Questions and answers on an antibody Fv against the BH3262 protein

How does an antibody hold a surface that is both acidic and greasy? The target is the BH3262 protein from Halalkalibacterium halodurans, and the site studied here lies mostly on its helices. Target sequence: MLNNTHKLGLLKDLLQGQDADQYMTLDQARQIDELTLAMMNDPNLSADVQATLESIQSKLEHNTSPFLASDVEQWLSELDHQ

The binder is an antibody Fv, with a heavy chain (HC) and a light chain (LC), each numbered straight through from its first residue. Starting design: VH: EVQLVESGGGLVKPGGSLKLSCTASGFTFSNNRMSWVRQTPEKRLEWVAFISAGGSEKYYPDTVKGRFTISRDNAENTLYLQMSSLKSEDTAIYYCARHQYFSFDYWGLGTTLTVSS VL: DIQMTQSPSSLSASLGGRVTITCKASQDIDGFLAWYQHKPGKGPRLLIHYDDTLQPGIPSRFSGSGSGRDYSFSISNLEPEDVATYYCLQKPKGKSFGAGTKLELK

The predicted pose of the binder on its target:
């Protein structure tokens, strides 16, 4: 909970900035990668949040930019239910 | 300290199969994406397989797609590379590497595959 | 896919000297380049990532710089343990390695 509050807010902000009409810079990609890795180090991480973070990392590795809006909407919905 | 130890290399004839293993320690293996990278006899480095932390996403370059399968056992902290339909061009030192978005930050010592008639 | 052109393929330099290795990308990679040291019988060792950021434990005599498509890696105050092959890597846009530079001491 406490370890996720600030990081989760930052991650959501970065993801929302990845709407289909926006260009993702490599600095933004680095920030998303670093945040997701830091959040995955939480020993209390739920399996659902871990699955969401892994999906974000995999799309980052496979897609150049920007993320698909449908992916972002799904991830934000999943992170909000936590 | 991060340690990655590969094993299972050897001499195989063309068309043969071999499974490589990599045992990980010093970090939370199940939280980390992993890759196999090989060094050819010409000393070129080539990425050959990626697997996500949970194992649900896997990617390969066209040169090995359909012949190589990466997998992991997070309970045993072990990464695998199943190779089939081996060609002489697959002769290389195979490294397992911890996969970060911007780099491969830790590598093992490597295990050698030789494909020769 | 991005090609990385690394030069020179080999070089020889004196102890205490300085060497520079270059990598040129076929497209703009926006500073996301890593440099590795590789010695026989060992795995590659990450020295520098994000173009110029040293990994923990790497001496400051190793440095990186560049922008756009053109990147350089330098070793100053060369020591005997620096004899190795050096590689650049661009990973976010296709996982492209340079062909390597073999460094020898005179």
């Amino acid at each position: 909970m406490l370890n996720n509050t600030h990081k989760l807010g930052l991650l959501k902000d970065l993801l929302q900035g990845q709407d289909a009409d926006q260009y993702m810079t490599l600095d933004q990609a680095r920030q998303i990668d670093e945040l997701t890795l830091a959040m995955m180090n939480d020993p209390n991480l739920s399996a659902d949040v871990q699955a969401t973070l892994e999906s974000i990392q995999s799309k980052l590795e496979h897609n150049t930019s920007p993320f698909l809006a449908s992916d972002v909407e799904q991830w934000l919905s999943e992170l909000d239910h936590q | 300290e991060v340690q990655l130890v590969e094993s299972g290399g050897g001499l195989v004839k063309p068309g043969g199969s071999l499974k490589l293993s990599c045992t990980a320690s010093g970090f939370t293996f199940s939280n980390n994406r992993m890759s196999w990278v090989r060094q050819t006899p010409e000393k070129r480095l080539e990425w050959v397989a990626f697997i996500s932390a949970g194992g649900s996403e896997k990617y390969y370059p066209d040169t090995v797609k359909g012949r190589f399968t990466i997998s992991r056992d997070n309970a045993e902290n072990t990464l695998y590379l199943q190779m089939s339909s081996l060609k002489s061009e697959d002769t290389a030192i195979y490294y397992c590497a911890r996969h970060q978005y911007f780099s491969f930050d830790y590598w093992g010592l490597g295990t050698t595959l030789t494909v020769s008639s | 896919d991005i090609q990385m052109t690394q030069s020179p393929s080999s070089l020889s330099a004196s102890l205490g000297g300085r060497v520079t290795i270059t990598c040129k990308a076929s497209q703009d990679i926006d500073g996301f380049l890593a440099w590795y040291q590789h010695k026989p019988g060992k795995g590659p060792r990450l020295l520098i990532h994000y173009d110029d950021t040293l990994q923990p434990g790497i001496p400051s005599r190793f440095s990186g710089s560049g922008s756009g498509r053109d990147y350089s890696f330098s070793i100053s105050n060369l020591e005997p343990e620096d004899v190795a092959t050096y590689y650049c890597l661009q990973k976010p846009k296709g996982k492209s390695f340079g062909a390597g530079t073999k460094l020898e001491l005179k």

The site sets Asp33, Glu54 and Glu61 of the target among apolar Leu26, Ala29, Leu37, Met40 and Leu60, with polar Asn41, Ser58, His62 and Thr64 nearby. A binder has to answer the negative charges and cover the greasy patches at once. In the starting design, HC Arg33 forms salt bridges with target Asp33 and Glu61, LC Lys91 forms another with Glu61, and aromatic residues from both chains cover much of the rest. Every structure and every binding effect described here is computed, not measured. Each mutant is compared with the template, meaning the best design so far.

Is the mutant carrying HC Gly54 to Asp, HC Tyr101 to Phe and LC Phe32 to Trp a weaker or stronger partner for the target? In the template, the backbone of HC Gly54 hydrogen-bonds to target Glu54, HC Tyr101 lies against Ala29, Asp33 and Leu60, and LC Phe32 rests on Leu26.

Result: Much weaker, by prediction, so the template stays. The model does not place the mutant reliably, which leaves no new contacts to read. An Asp beside target Glu54 would set like charges together, a possible cause, but the three substitutions cannot be separated.

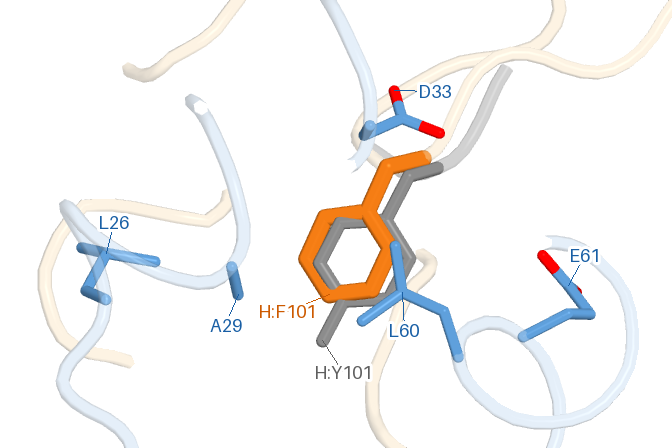
HC Tyr101 to Phe, with the old side chain in gray, the new one in orange and target residues Leu26, Ala29, Asp33, Leu60 and Glu61 in blue. Dashes in these pictures mark polar contacts in a single prediction; some don't hold up in repeat predictions, and the text doesn't count them.

Label the LC Pro92 to Thr mutant as gain, loss, or neutral with respect to binding. Pro92 sits in CDR-L3 and has no lasting contact with the target in the template.

Result: A predicted loss, and the template is kept. No trustworthy pose comes out for Thr92, and since the old residue touches nothing consistently, the contacts do not explain the drop.

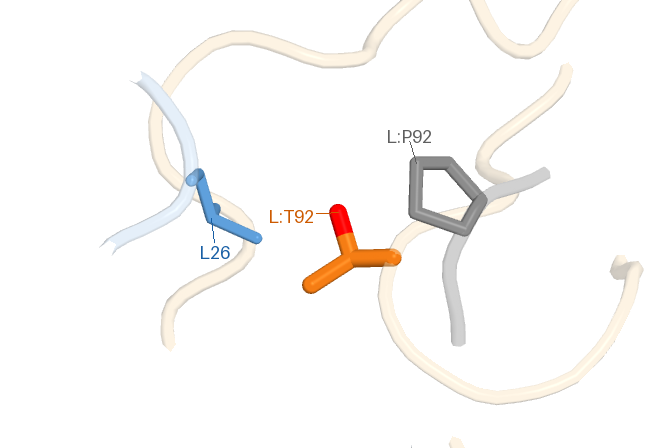
LC Pro92 to Thr, drawn with target Leu26.

What does HC Glu57 to Ser do to the binder's affinity for the target? Glu57, in CDR-H2, packs against target Ser58.

Result: Lowers it, the model predicts, and the template does not change. The mutant's pose is too uncertain to show new contacts. Ser is much shorter than Glu, so it probably covers Ser58 less well.

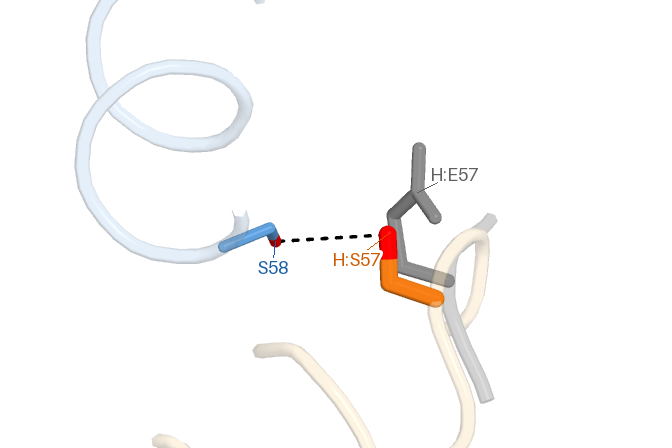
HC Glu57 to Ser, drawn with target Ser58.

Is the HC Asn31 to Ser mutant a weaker or stronger partner for the target? Asn31, in CDR-H1, only grazes target Leu37, Met40 and Asn41.

Result: Stronger, it appears from the prediction, and this mutant becomes the template. The Ser31 side chain hydrogen-bonds to the backbone of Met40 and to Asn41, and also packs on Met40. A small hydroxyl-bearing side chain seems to suit this spot better than the bulkier amide.

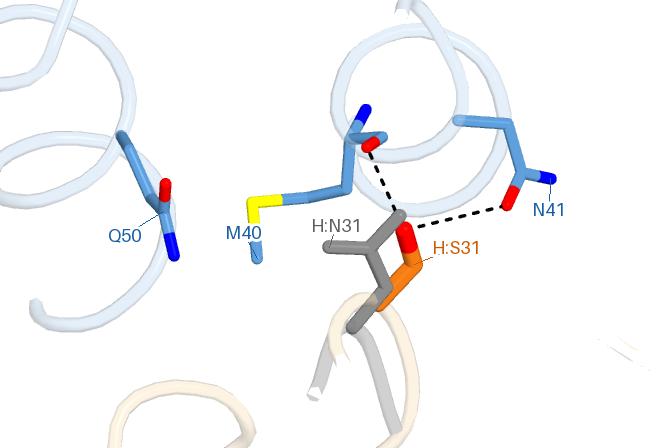
HC Asn31 to Ser, drawn with target Met40, Asn41 and Gln50.

Label the HC His99 to Asn mutant as gain, loss, or neutral with respect to binding. His99, in CDR-H3, both hydrogen-bonds to target Glu61 and packs on it.

Result: A predicted gain, carried forward as the new template. Asn99 keeps the hydrogen bond but not the packing. Around it, LC Lys95 gains a salt bridge with Glu61, while HC Arg33 loses its salt bridge and packing there and HC Phe50 loses contact with His62. Asn is smaller yet still polar, which may let the neighbors rearrange around the acid, though so mixed an exchange explains the gain only in part.

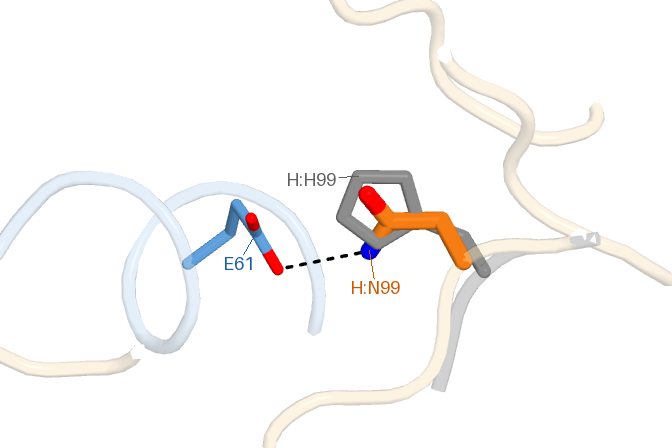
HC His99 to Asn, drawn with target Glu61.

What does the combination of HC Ala53 to Pro, LC Lys91 to Ala and LC Pro92 to Ala do to the binder's affinity for the target? HC Ala53 packs on target Glu54, LC Lys91 holds a salt bridge with Glu61, and LC Pro92 still has no steady contact.

Result: Raises it, by prediction, and the triple mutant becomes the template. HC Pro53 now reaches Met40 as well as Glu54, LC Ala91 merely brushes Thr64, and the backbone of LC Ala92 hydrogen-bonds with Thr64. The whole pose shifts: HC Arg33 regains its salt bridge with Glu61, HC Trp47 meets His62 and HC Phe50 meets Ser58, while HC Ser31 loses its bond to the Met40 backbone and HC Tyr101 leaves Ala29 and Asp33. The returning Arg33 salt bridge may offset the one lost with Lys91, but no single substitution can claim the gain.

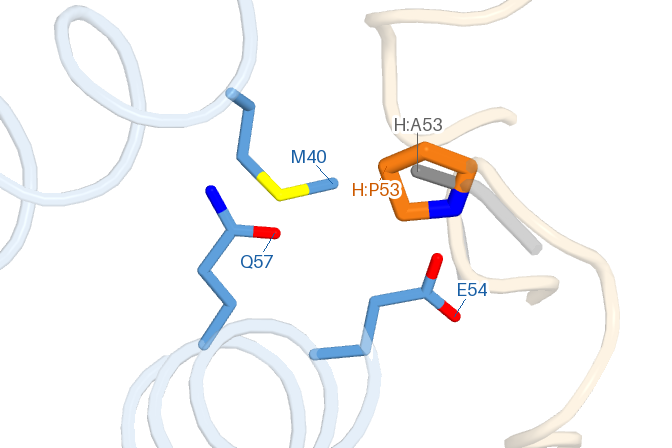
HC Ala53 to Pro, drawn with target Met40, Glu54 and Gln57.

Is the HC Phe102 to Leu mutant a weaker or stronger partner for the target? In the shifted pose, Phe102 of CDR-H3 covers target Ala29, Asp33, Leu60 and Glu61.

Result: Much weaker, the prediction says, so the template stands. Leu102 does little more than graze Leu26. HC Tyr101 moves onto Ala29, Asp33 and Leu60, but HC Glu57 loses Ser55, HC Asn99 loses its packing on Glu61 and LC Phe32 loses Ala29. In this template, the smaller side chain apparently cannot hold the surface that the aromatic ring covers.

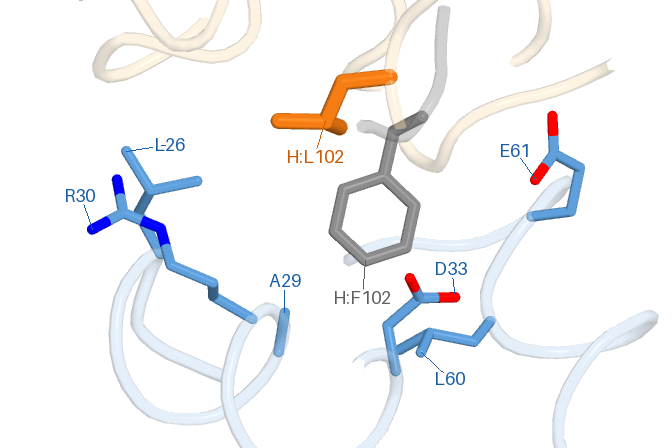
HC Phe102 to Leu, drawn with target Leu26, Ala29, Arg30, Asp33, Leu60 and Glu61.

Label the HC Gln100 to Arg mutant as gain, loss, or neutral with respect to binding. Gln100, in CDR-H3, lies at the edge of contact with target Leu37.

Result: Gain, as predicted, and Arg100 joins the template. It now packs firmly on Leu37. The longer side chain likely reaches farther, and its positive charge may also suit an acidic surface, although no salt bridge appears.

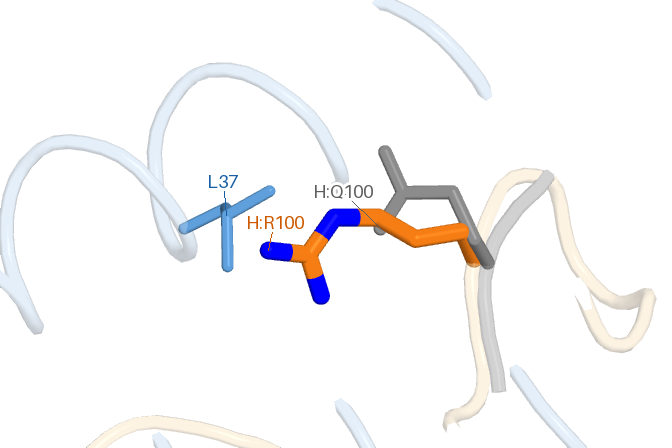
HC Gln100 to Arg, drawn with target Leu37.

What does the combination of HC Phe50 to Leu, HC Gly55 to Phe and HC Tyr101 to Phe do to the binder's affinity for the target? HC Phe50 packs on target Ser58, Glu61 and His62, while Gly55 is only marginally in touch with Glu54 and Tyr101 with Asp33.

Result: Lowers it sharply, by prediction, and the template is retained. Leu50 keeps only Glu61, and neither new Phe finds a lasting contact. HC Arg33 packs on Glu61 and HC Glu57 hydrogen-bonds to Ser55, but HC Ser52 and HC Ser56 both lose their hydrogen bonds to Glu54. The smaller residue at 50 probably covers less, though its share of the loss cannot be isolated.

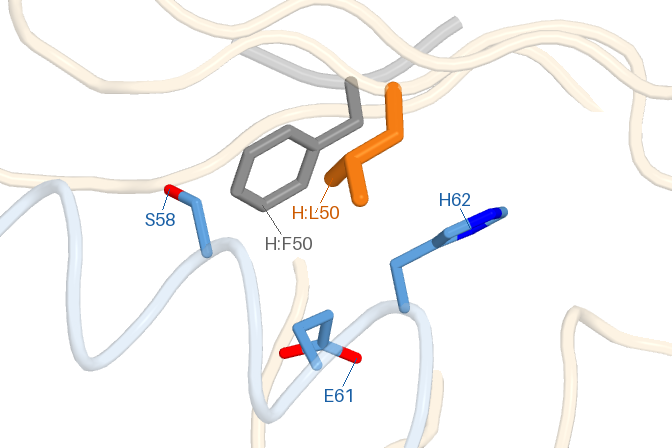
HC Phe50 to Leu, drawn with target Ser58, Glu61 and His62.

Is the mutant with HC Phe102 to Leu, HC Ser103 to Ala and LC Gly94 to Leu a weaker or stronger partner for the target? HC Phe102 covers target Ala29, Asp33, Leu60 and Glu61, HC Ser103 is barely in reach of Glu61, and the backbone of LC Gly94 hydrogen-bonds with the backbone of His62.

Result: Stronger, according to the prediction, and all three substitutions enter the template. HC Leu102 now packs on Leu60 and Glu61, HC Ala103 has no steady contact, and LC Leu94 trades the backbone bond for packing on His62. HC Arg33 adds packing on Glu61, and LC Lys93 packs on Asn63 and hydrogen-bonds to Ser65, while LC Lys95 loses its packing on Glu61. Leu102 alone fared badly, so one or both companions presumably matter; which one is unresolved.

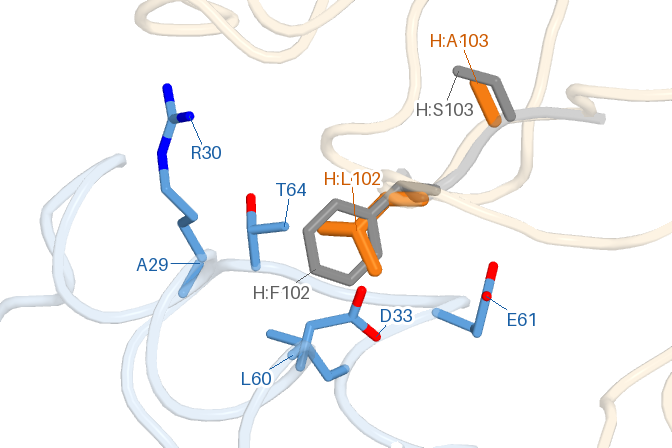
HC Phe102 to Leu and HC Ser103 to Ala, drawn with target Ala29, Arg30, Asp33, Leu60, Glu61 and Thr64.

Label the mutant with HC Phe50 to Ser, HC Leu102 to Asp and LC Ala92 to Pro as gain, loss, or neutral with respect to binding. HC Phe50 packs on target Ser58, Glu61 and His62, HC Leu102 on Leu60 and Glu61, and the backbone of LC Ala92 hydrogen-bonds with Thr64.

Result: A large predicted loss, leaving the template as it is. The model offers no dependable pose. An Asp near target Glu61 would be expected to repel it, but the other two substitutions may contribute just as much.

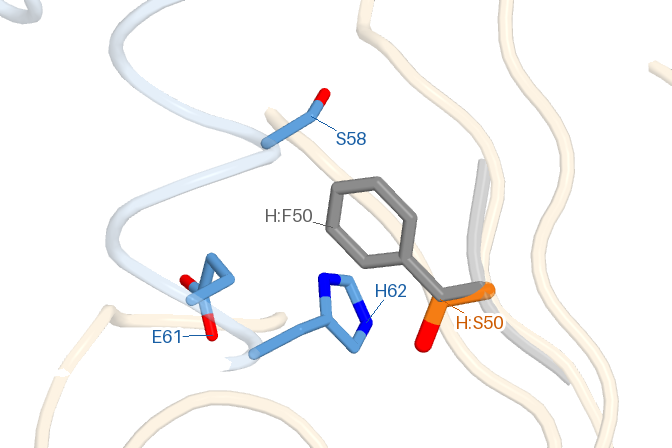
HC Phe50 to Ser, laid onto the earlier design's pose, with target Ser58, Glu61 and His62.

What does HC Arg100 to Ile do to the binder's affinity for the target? Arg100 packs on target Leu37.

Result: Lowers it greatly, the model predicts, and Arg100 remains in the template. Ile100 leaves Leu37 and just skims Glu61. HC Tyr101 picks up Ala29, Arg30 and Asp33, but HC Ser31 loses its bond to the Met40 backbone, and HC Arg33 and HC Asn99 lose packing on Glu61. Ile is shorter and uncharged, so it probably replaces neither the reach nor the charge of Arg.

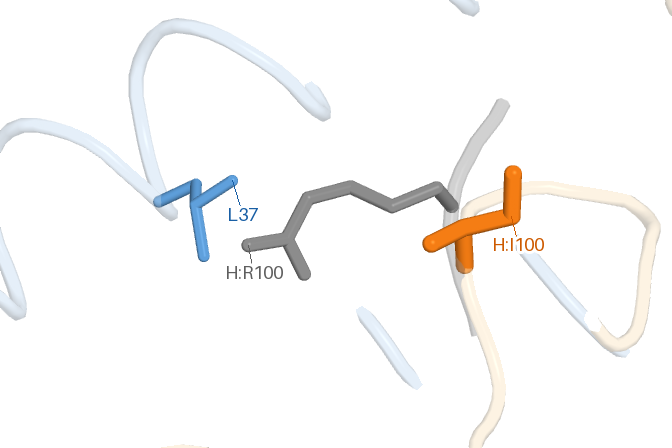
HC Arg100 to Ile, drawn with target Leu37.

Is the HC Tyr59 to Arg mutant a weaker or stronger partner for the target? Tyr59, in CDR-H2, packs on target Ser58 and His62.

Result: Apparently neither; the predicted binding is about the same, and the template keeps Tyr59. Arg59 holds His62 but gives up Ser58. Elsewhere HC Ser31 packs on Asn41, the backbone of HC Ser56 hydrogen-bonds to Glu54, and HC Glu57 packs on Glu54. These small gains may balance the lost contact.

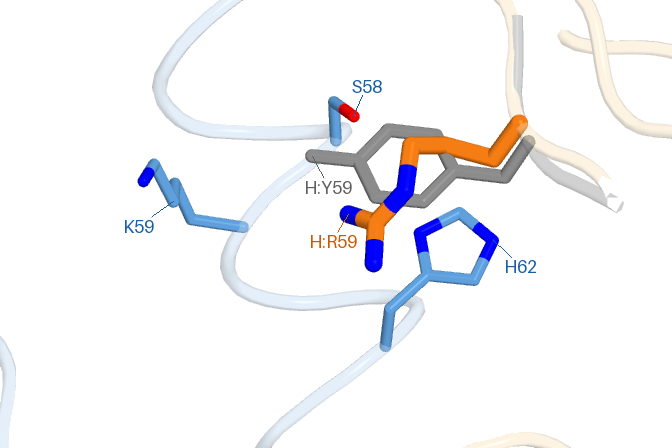
HC Tyr59 to Arg, drawn with target Ser58, Lys59 and His62.

Label the HC Arg100 to Tyr mutant as gain, loss, or neutral with respect to binding. Arg100 again starts out packed on target Leu37.

Result: Loss, by prediction, with the template unchanged. Tyr100 still packs on Leu37, and HC Glu57 even gains Glu54 and Ser55, while LC Lys93 loses its packing on Asn63. Contact with Leu37 therefore cannot be the whole story; the missing positive charge is a plausible part of it.

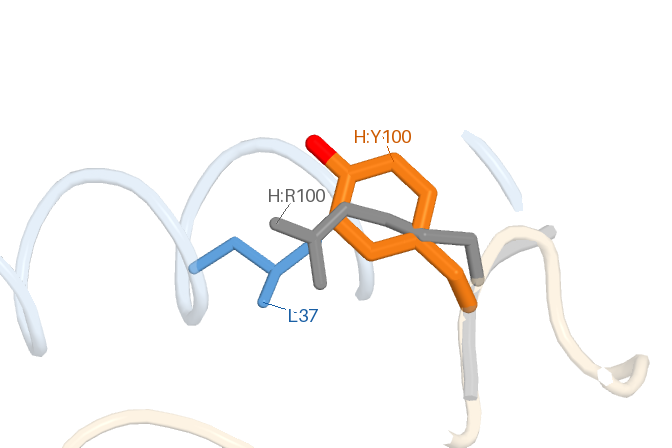
HC Arg100 to Tyr, drawn with target Leu37.

What does the combination of HC Tyr59 to Leu, LC Gly31 to Ile and LC Leu94 to Pro do to the binder's affinity for the target? HC Tyr59 packs on target Ser58 and His62, LC Gly31 hardly meets Leu26, and LC Leu94 packs on His62.

Result: Lowers it, according to the model, so the template holds. HC Leu59 keeps only His62, LC Ile31 grazes Leu26 and Leu60, and LC Pro94 nearly loses His62. HC Glu57 gains Glu54 and Ser55, but LC Phe32 loses Thr64, LC Tyr50 loses Leu26, and LC Ala92 loses its backbone-to-backbone bond with Thr64. Weaker light-chain contact may be to blame, though no one substitution can be singled out.

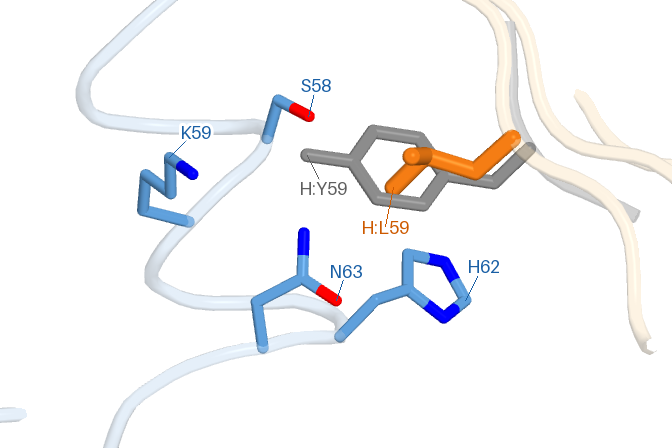
HC Tyr59 to Leu, drawn with target Ser58, Lys59, His62 and Asn63.

Is the HC Ser56 to Leu mutant a weaker or stronger partner for the target? The Ser56 side chain, in CDR-H2, hydrogen-bonds to target Glu54.

Result: Neither, as far as the prediction can tell, and Ser56 stays in the template. Leu56 packs on Ala51 and Glu54, its backbone hydrogen-bonds to Glu54, and HC Glu57 gains Ser55. New packing and a backbone bond seem to make up for the lost polar side chain.

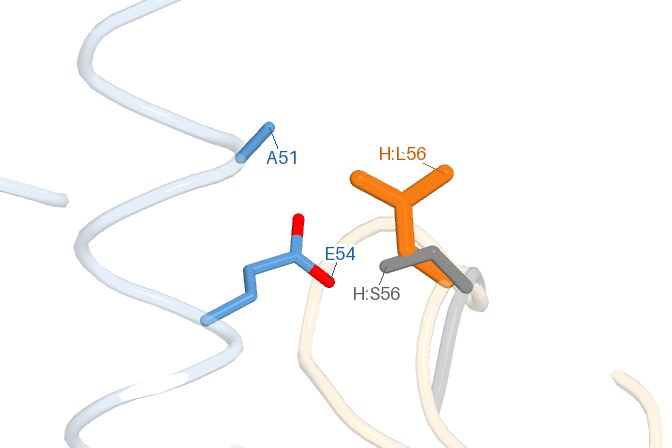
HC Ser56 to Leu, drawn with target Ala51 and Glu54.

Label the LC Thr53 to Trp mutant as gain, loss, or neutral with respect to binding. Thr53, in CDR-L2, scarcely meets target Arg30.

Result: Neutral, by prediction, and the template keeps Thr53. Trp53 does pack on Arg30, as a large aromatic side chain can, but the added contact brings no clear predicted benefit.

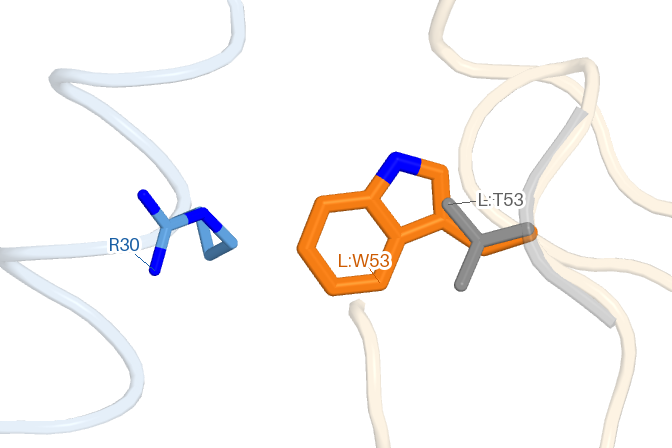
LC Thr53 to Trp, drawn with target Arg30.

Which design is best overall? It is the template formed when HC Leu102, HC Ala103 and LC Leu94 came in together, and it is predicted to bind far better than the starting design. Final design: VH: EVQLVESGGGLVKPGGSLKLSCTASGFTFSSNRMSWVRQTPEKRLEWVAFISPGGSEKYYPDTVKGRFTISRDNAENTLYLQMSSLKSEDTAIYYCARNRYLAFDYWGLGTTLTVSS VL: DIQMTQSPSSLSASLGGRVTITCKASQDIDGFLAWYQHKPGKGPRLLIHYDDTLQPGIPSRFSGSGSGRDYSFSISNLEPEDVATYYCLQAAKLKSFGAGTKLELK

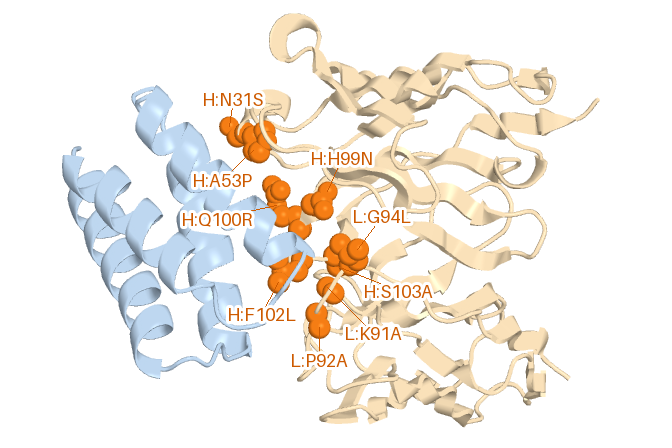
The whole final complex, with the target in pale blue, the binder in pale orange and the side chains that differ from the start as orange spheres.

What does this target want from a binder? The predictions favor positive charge around target Glu61, supplied in the final model by HC Arg33 and LC Lys95, with HC Asn99 adding a hydrogen bond. They favor Arg at HC 100, where Gln, Ile and Tyr all do worse, and a small hydroxyl side chain at HC 31, beside Met40 and Asn41. HC Glu57 is worth keeping over Ser, even on so acidic a surface.

Apolar cover matters too. HC Phe50 spans Ser58, Glu61 and His62, and both mutants that replace it lose, though always alongside other substitutions. At HC 102, Leu works only in the company of HC Ala103 and LC Leu94; by itself it is a poor trade for Phe. LC Ala92 offers backbone bonds to Thr64, and HC Pro53 touches Met40 and Glu54, but each arrived in a group, so their separate worth is unknown.

HC 56, HC 59 and LC 53 look more forgiving, since Leu, Arg and Trp respectively leave the prediction about level. The main caution is new negative charge facing Glu54 or Glu61: Asp at HC 54 and at HC 102 appears only in mutants with large predicted losses, which is suggestive rather than proven.